Q: What is the target, and where is its binding site?

A: It is a carrier domain-containing protein from Saccharothrix, possibly just one domain of it. The site is mostly helical and rich in acidic side chains, with hydrophobic ones among them.

Q: The target's sequence is: MSSAKAVVGSILTGEFRIRPEDMKPGATLADLNIDSLTVVELIEAVGQELGVRISEHEVTQWHTIPDLVATVEAKLAQRSAEPGR

The starting nanobody, numbered sequentially along its chain, is: QVQLVESGGGLVQAGGSLRLSCAASGYIFSINLMGWFRQAPGKEREGVAAMYLGDGRTLYADSVKGRFTISRDKGKNTVYLQMDSLKPEDTATYYCAASERRYPISQADHWGQGTQVTVSS

Co-folded model of the target and the binder:
Amino acid sequence: MSSAKAVVGSILTGEFRIRPEDMKPGATLADLNIDSLTVVELIEAVGQELGVRISEHEVTQWHTIPDLVATVEAKLAQRSAEPGR
Amino acid sequence: QVQLVESGGGLVQAGGSLRLSCAASGYIFSINLMGWFRQAPGKEREGVAAMYLGDGRTLYADSVKGRFTISRDKGKNTVYLQMDSLKPEDTATYYCAASERRYPISQADHWGQGTQVTVSS
Repeated sequence: MSSAKAVVGSILTGEFRIRPEDMKPGATLADLNIDSLTVVELIEAVGQELGVRISEHEVTQWHTIPDLVATVEAKLAQRSAEPGR
Repeated sequence: QVQLVESGGGLVQAGGSLRLSCAASGYIFSINLMGWFRQAPGKEREGVAAMYLGDGRTLYADSVKGRFTISRDKGKNTVYLQMDSLKPEDTATYYCAASERRYPISQADHWGQGTQVTVSS
């Protein structure tokens, strides 16, 4: 679960060039100048890295980084709980 | 060494349609992602639509879904933005962008000069 936070943070500060000092807990993605198109790119990048599918209905620019991390953690937990095969 | 030239902008009544074109020239073989942005006076530039050139997958901003369609020709040299059901709030300068990276398109390496779209009520 801590790997989800680390991966999201790395993608935001790396490819999306968000400054770490701007990543305050209460800031929405929109506060970080991440518009609706960029949110779709962000969830695709995170999903590809962690092997989960995140719907654009589940994460919007009005969510915070902790909200995004929680969504990713839920997807990872759901994937692990599903029967094999 | 990549040049992007937008065309197709103009004045149109609300509810109308326009088709923008972006012609890419130069060394285009390393371009992986192309997209459209817009900027109205006094506002920040915002993403409108993007396309991954490898598999043709498309992405859209919330405000244009169902109304705008990004497409390209077979040669990968031209992308289009079909804009239907236009609203006055779509009024902006529209820019084409091309990136050698897979994301984000907002960090694209190449940008056009823009074409004006004005939607009157």

How do they meet?

A: The binder's CDR3 lies against the target's Glu15, Phe16, Arg17, Glu41, Ala45 and Gln48. CDR2 reaches the target's Val40 and Glu44, and the framework meets its Asp35, Ser36 and Glu56. Every structure and binding outcome here is computed, not measured.

Q: What does changing the binder's Ile105 to Asn, in CDR3, do?

A: The variant is predicted to bind far worse. Ile105 makes a backbone hydrogen bond to the target's Glu41, whereas with Asn no reliable pose emerges. Asn has the same backbone groups, so the branched hydrophobic side chain probably helps seat the loop.

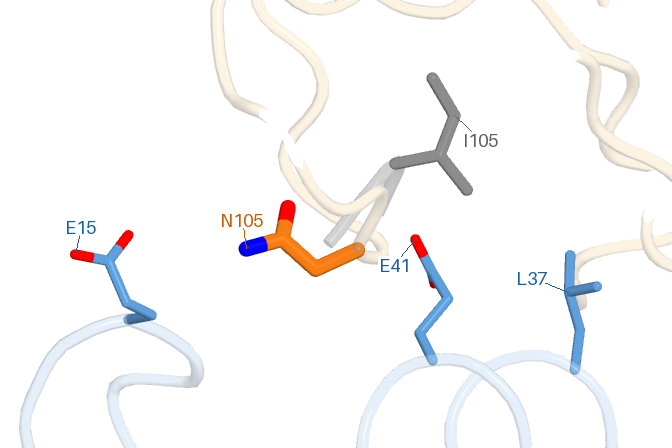
Ile105 to Asn, laid onto the template's pose, with the old side chain gray, the new one orange and the target's Glu15, Leu37 and Glu41 blue. Here and below, any dashes link polar atoms that lie close in one sampled model; the description keeps to bonds found in a majority of the models.

Q: And Ile105 to Arg?

A: This too is predicted to bind far worse. A positive charge might seem suited to the target's Glu41, but the model cannot place the binder with confidence. The template, meaning the best design so far, stays unchanged.

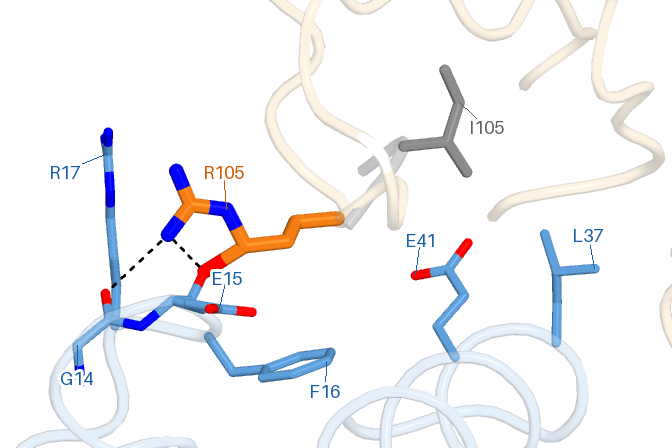
Ile105 to Arg, with the target's Glu15, Phe16, Leu37 and Glu41.

Q: What about Tyr103 to Phe, also in CDR3?

A: Predicted binding is about the same. Tyr rests against the target's Glu15, Phe16 and Ala45, and Phe trades the Glu15 contact for Glu41. The hydroxyl appears dispensable, but the template keeps Tyr.

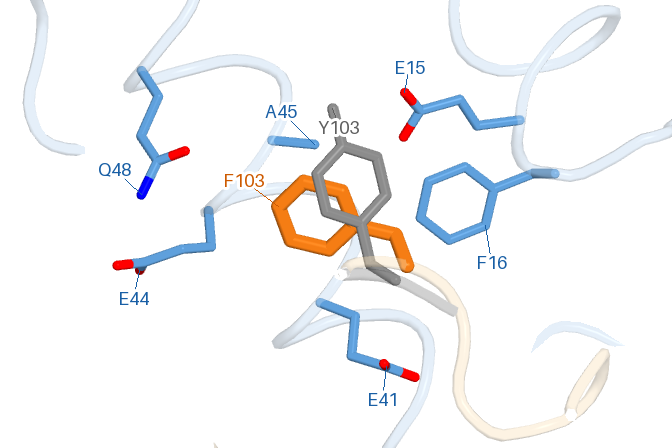
Tyr103 to Phe, with the target's Phe16, Glu41 and Ala45.

Q: How does Ala50 to Tyr fare in CDR2?

A: It is predicted to bind far worse. Ala only grazes the target's Leu37, and Tyr leaves the binding pose uncertain. There may be no room for a ring.

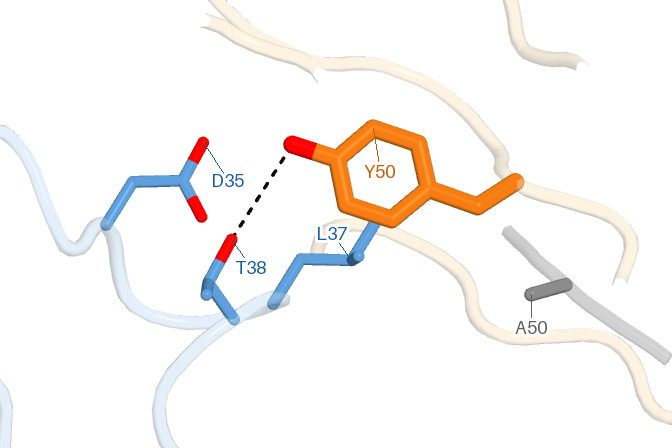
Ala50 to Tyr, with the target's Asp35, Leu37 and Thr38.

Q: And Pro104 to Tyr in CDR3?

A: Far worse binding is predicted. Pro sits against the target's Phe16, while Tyr yields no dependable pose. Proline restricts the backbone, so the substitution may cost the loop its shape.

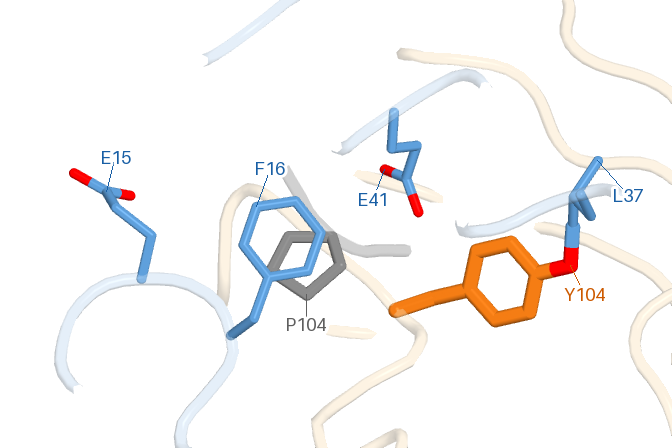
Pro104 to Tyr, with the target's Glu15, Phe16 and Glu41.

Q: What happens with Arg57 to Pro in CDR2?

A: This variant is predicted to bind better and becomes the template. Arg forms a salt bridge with the target's Glu44, whereas Pro simply rests against that residue. The binder's Ile105 also gains packing against the target's Glu41. An exposed salt bridge can be worth little in water, and a stiffer CDR2 may more than repay its loss.

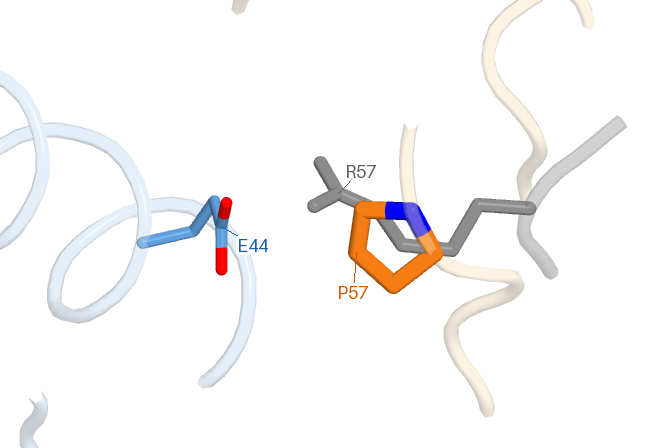
Arg57 to Pro, with the target's Glu44.

Q: How does Ile105 to Asn behave on this template?

A: Again it is predicted to bind far worse. Ile now both packs against the target's Glu41 and hydrogen-bonds to it through the backbone, while Asn gives no trustworthy pose. The preference for Ile holds with either residue at binder position 57.

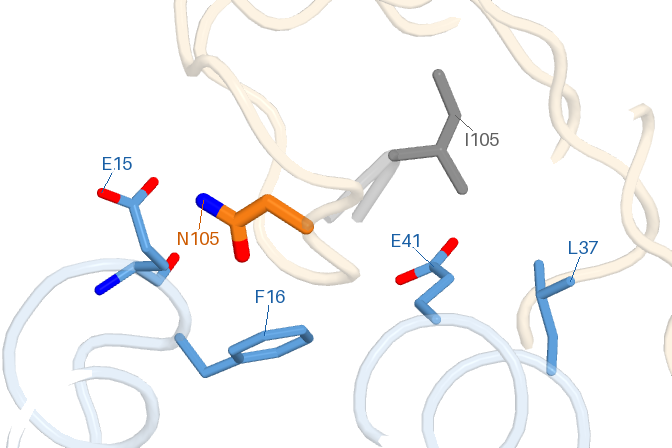
Ile105 to Asn, with the target's Phe16, Leu37 and Glu41.

Q: What about Tyr103 to Trp?

A: The prediction is essentially unchanged, so Tyr stays. In this template Tyr touches the target's Phe16 and Ala45. Trp keeps both, spreads onto Glu15, Glu44 and Gln48, and hydrogen-bonds to Glu15. The position seems to accept different aromatic rings without rewarding extra contact.

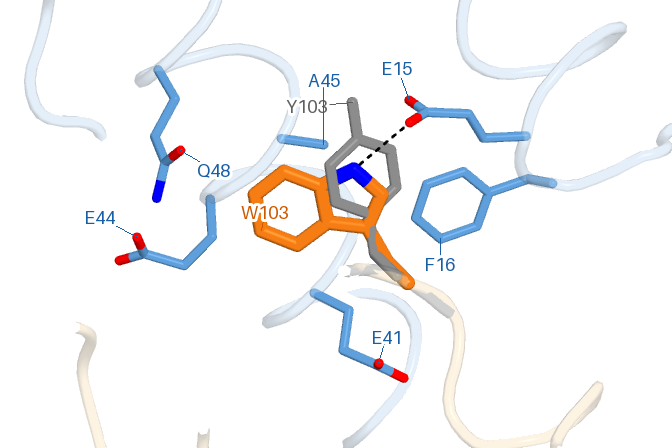
Tyr103 to Trp, with the target's Glu15, Phe16, Glu44, Ala45 and Gln48.

Q: And Pro104 to Leu?

A: It is predicted to bind far worse. Packing against the target's Phe16 gives way to a backbone hydrogen bond to Glu41, and the binder's Arg102 loses its hydrogen bond to the target's Gln48. Hydrophobicity alone apparently cannot replace proline's shape.

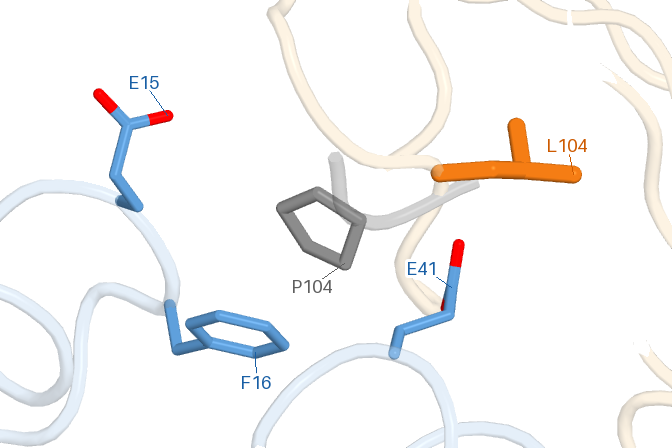
Pro104 to Leu, with the target's Glu15, Phe16 and Glu41.

Q: What does Arg101 to Asn do in CDR3?

A: It makes no real difference to predicted binding, and the template keeps Arg. That side chain sits near the target's Arg17, a like charge, while Asn makes no lasting target contact. Any repulsion there is probably minor.

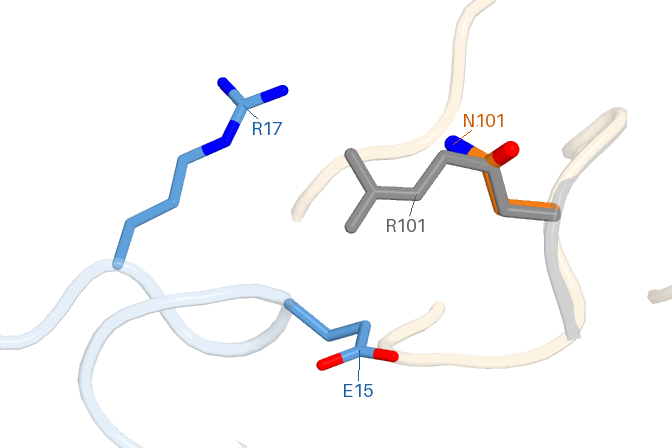
Arg101 to Asn, with the target's Glu15 and Arg17.

Q: How about Ala50 to Gly?

A: The variant is predicted to bind worse. Gly, like Ala, only brushes the target's Leu37, and the binder's Gln107 gains a hydrogen bond to the backbone of the target's Phe16. These contacts don't explain the decline. Ala may fill a small space that Gly leaves empty and Tyr overfills.

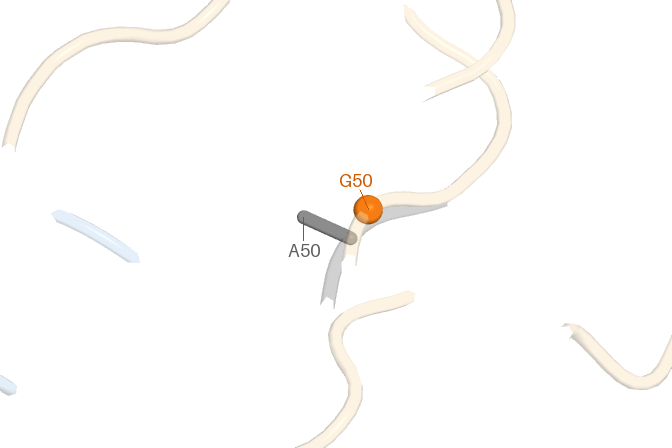
Ala50 to Gly, with no target residue near enough to be drawn.

Q: And Arg101 to Pro?

A: Predicted binding is far worse. Pro leaves the target's Arg17 and makes no steady contact of its own. The binder's Pro57, Arg102 and Tyr103 lose contacts with the target's Glu44, Gln48 and Phe16, respectively. Meanwhile the binder's Pro104 picks up the target's Glu15 and Glu41, and its Gln107 picks up Phe16. Since Asn removes the same charge harmlessly, proline probably distorts CDR3.

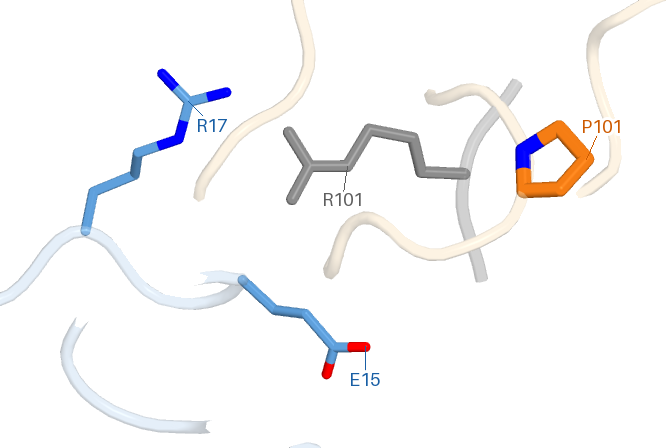
Arg101 to Pro, with the target's Glu15 and Arg17.

Q: What about Ile105 to Tyr?

A: That is predicted to bind far worse. Ile's packing and backbone bond at the target's Glu41 give way to an uncertain pose. With Asn, Arg and Tyr all disfavored, the position seems to need a compact, nonpolar shape.

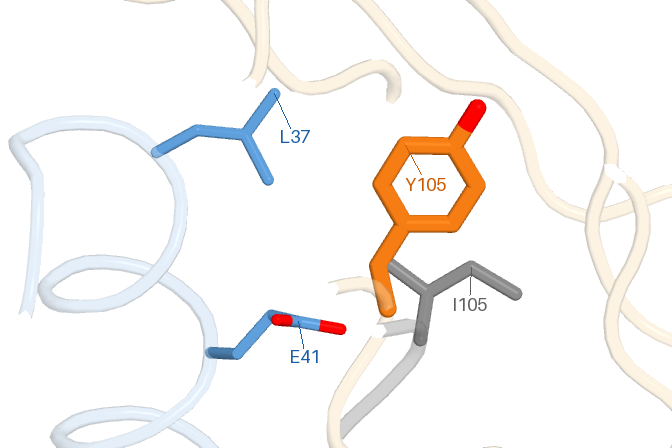
Ile105 to Tyr, with the target's Leu37 and Glu41.

Q: How does Pro104 to Arg fare?

A: It is predicted to bind worse. Arg keeps the packing against the target's Phe16, hydrogen-bonds to the backbones of Phe16 and Asn33, and bonds to Glu41 through its own backbone. These additions may explain why it costs less than Tyr or Leu, but they apparently cannot make up for losing proline's constraint.

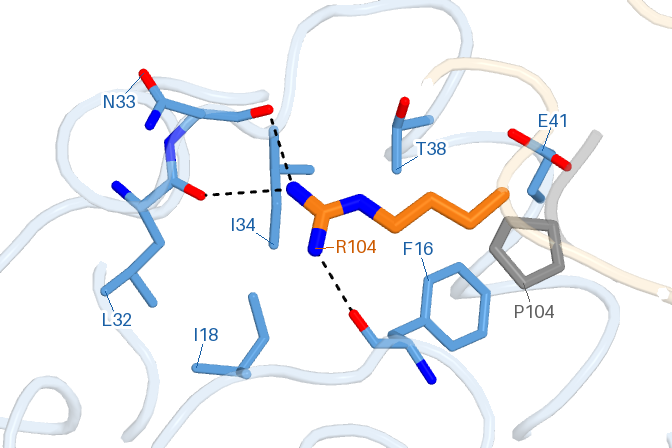
Pro104 to Arg, with the target's Phe16, Asn33 and Glu41.

Q: What happens with Gln107 to Leu in CDR3?

A: Better binding is predicted, and this becomes the template, carrying Pro57 along. Both Gln and Leu lie against the target's Arg17. Arginine has a hydrocarbon stem, which a nonpolar side chain may cover more favorably.

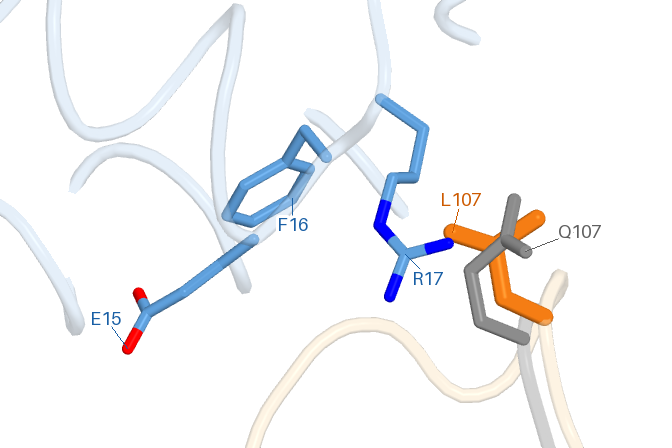
Gln107 to Leu, with the target's Glu15, Phe16 and Arg17.

Q: And Tyr52 to Arg in CDR2?

A: The variant is predicted to bind better, and the substitution is kept. Neither side chain holds a steady target contact, so the effect looks indirect. The binder's Ala50 now packs against the target's Leu37, and its Arg102 gains a salt bridge to the target's Glu15 and contact with Ala45. The binder's Tyr103 loses a hydrogen bond to the target's Gln48. Added positive charge may also suit this acidic surface.

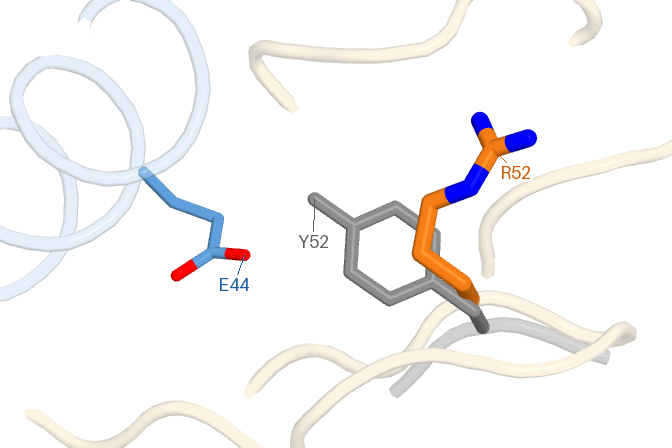
Tyr52 to Arg, with the target's Glu44.

Q: Which design is best overall?

A: The one combining Arg57 to Pro, Gln107 to Leu and Tyr52 to Arg. It is predicted to bind far better than the start, with a confidently modelled interface. Its sequence is: QVQLVESGGGLVQAGGSLRLSCAASGYIFSINLMGWFRQAPGKEREGVAAMRLGDGPTLYADSVKGRFTISRDKGKNTVYLQMDSLKPEDTATYYCAASERRYPISLADHWGQGTQVTVSS

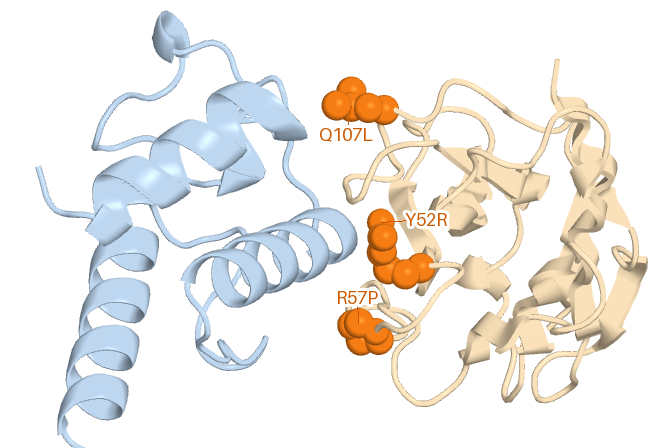
The final complex, with the target pale blue, the binder pale orange and the substituted side chains as orange spheres.

Q: What does this target want from a binder?

A: The predictions favor a CDR3 that covers the target's Phe16 and its neighbors. That means an aromatic ring at binder position 103, Pro104 against the target's Phe16, Ile105 at its Glu41, and Leu107 across its Phe16 and Arg17. The binder's Arg102 engages the target's Glu15 and Gln48, though no substitution tests it.

In CDR2, they favor small Ala50 against the target's Leu37, Pro57 against its Glu44, and Arg52 despite its lack of steady contact. Also untested are the binder's Leu59 on the target's Val40 and Glu41, and the framework's Gly47, Asp62 and Lys65 at the target's Asp35, Ser36 and Glu56.

They disfavor replacing the binder's Pro104 or Ile105, putting Tyr or Gly at 50, and putting Pro at 101. Even on this acidic site, fit and loop shape appear to matter more than extra hydrogen bonds or direct charge pairing.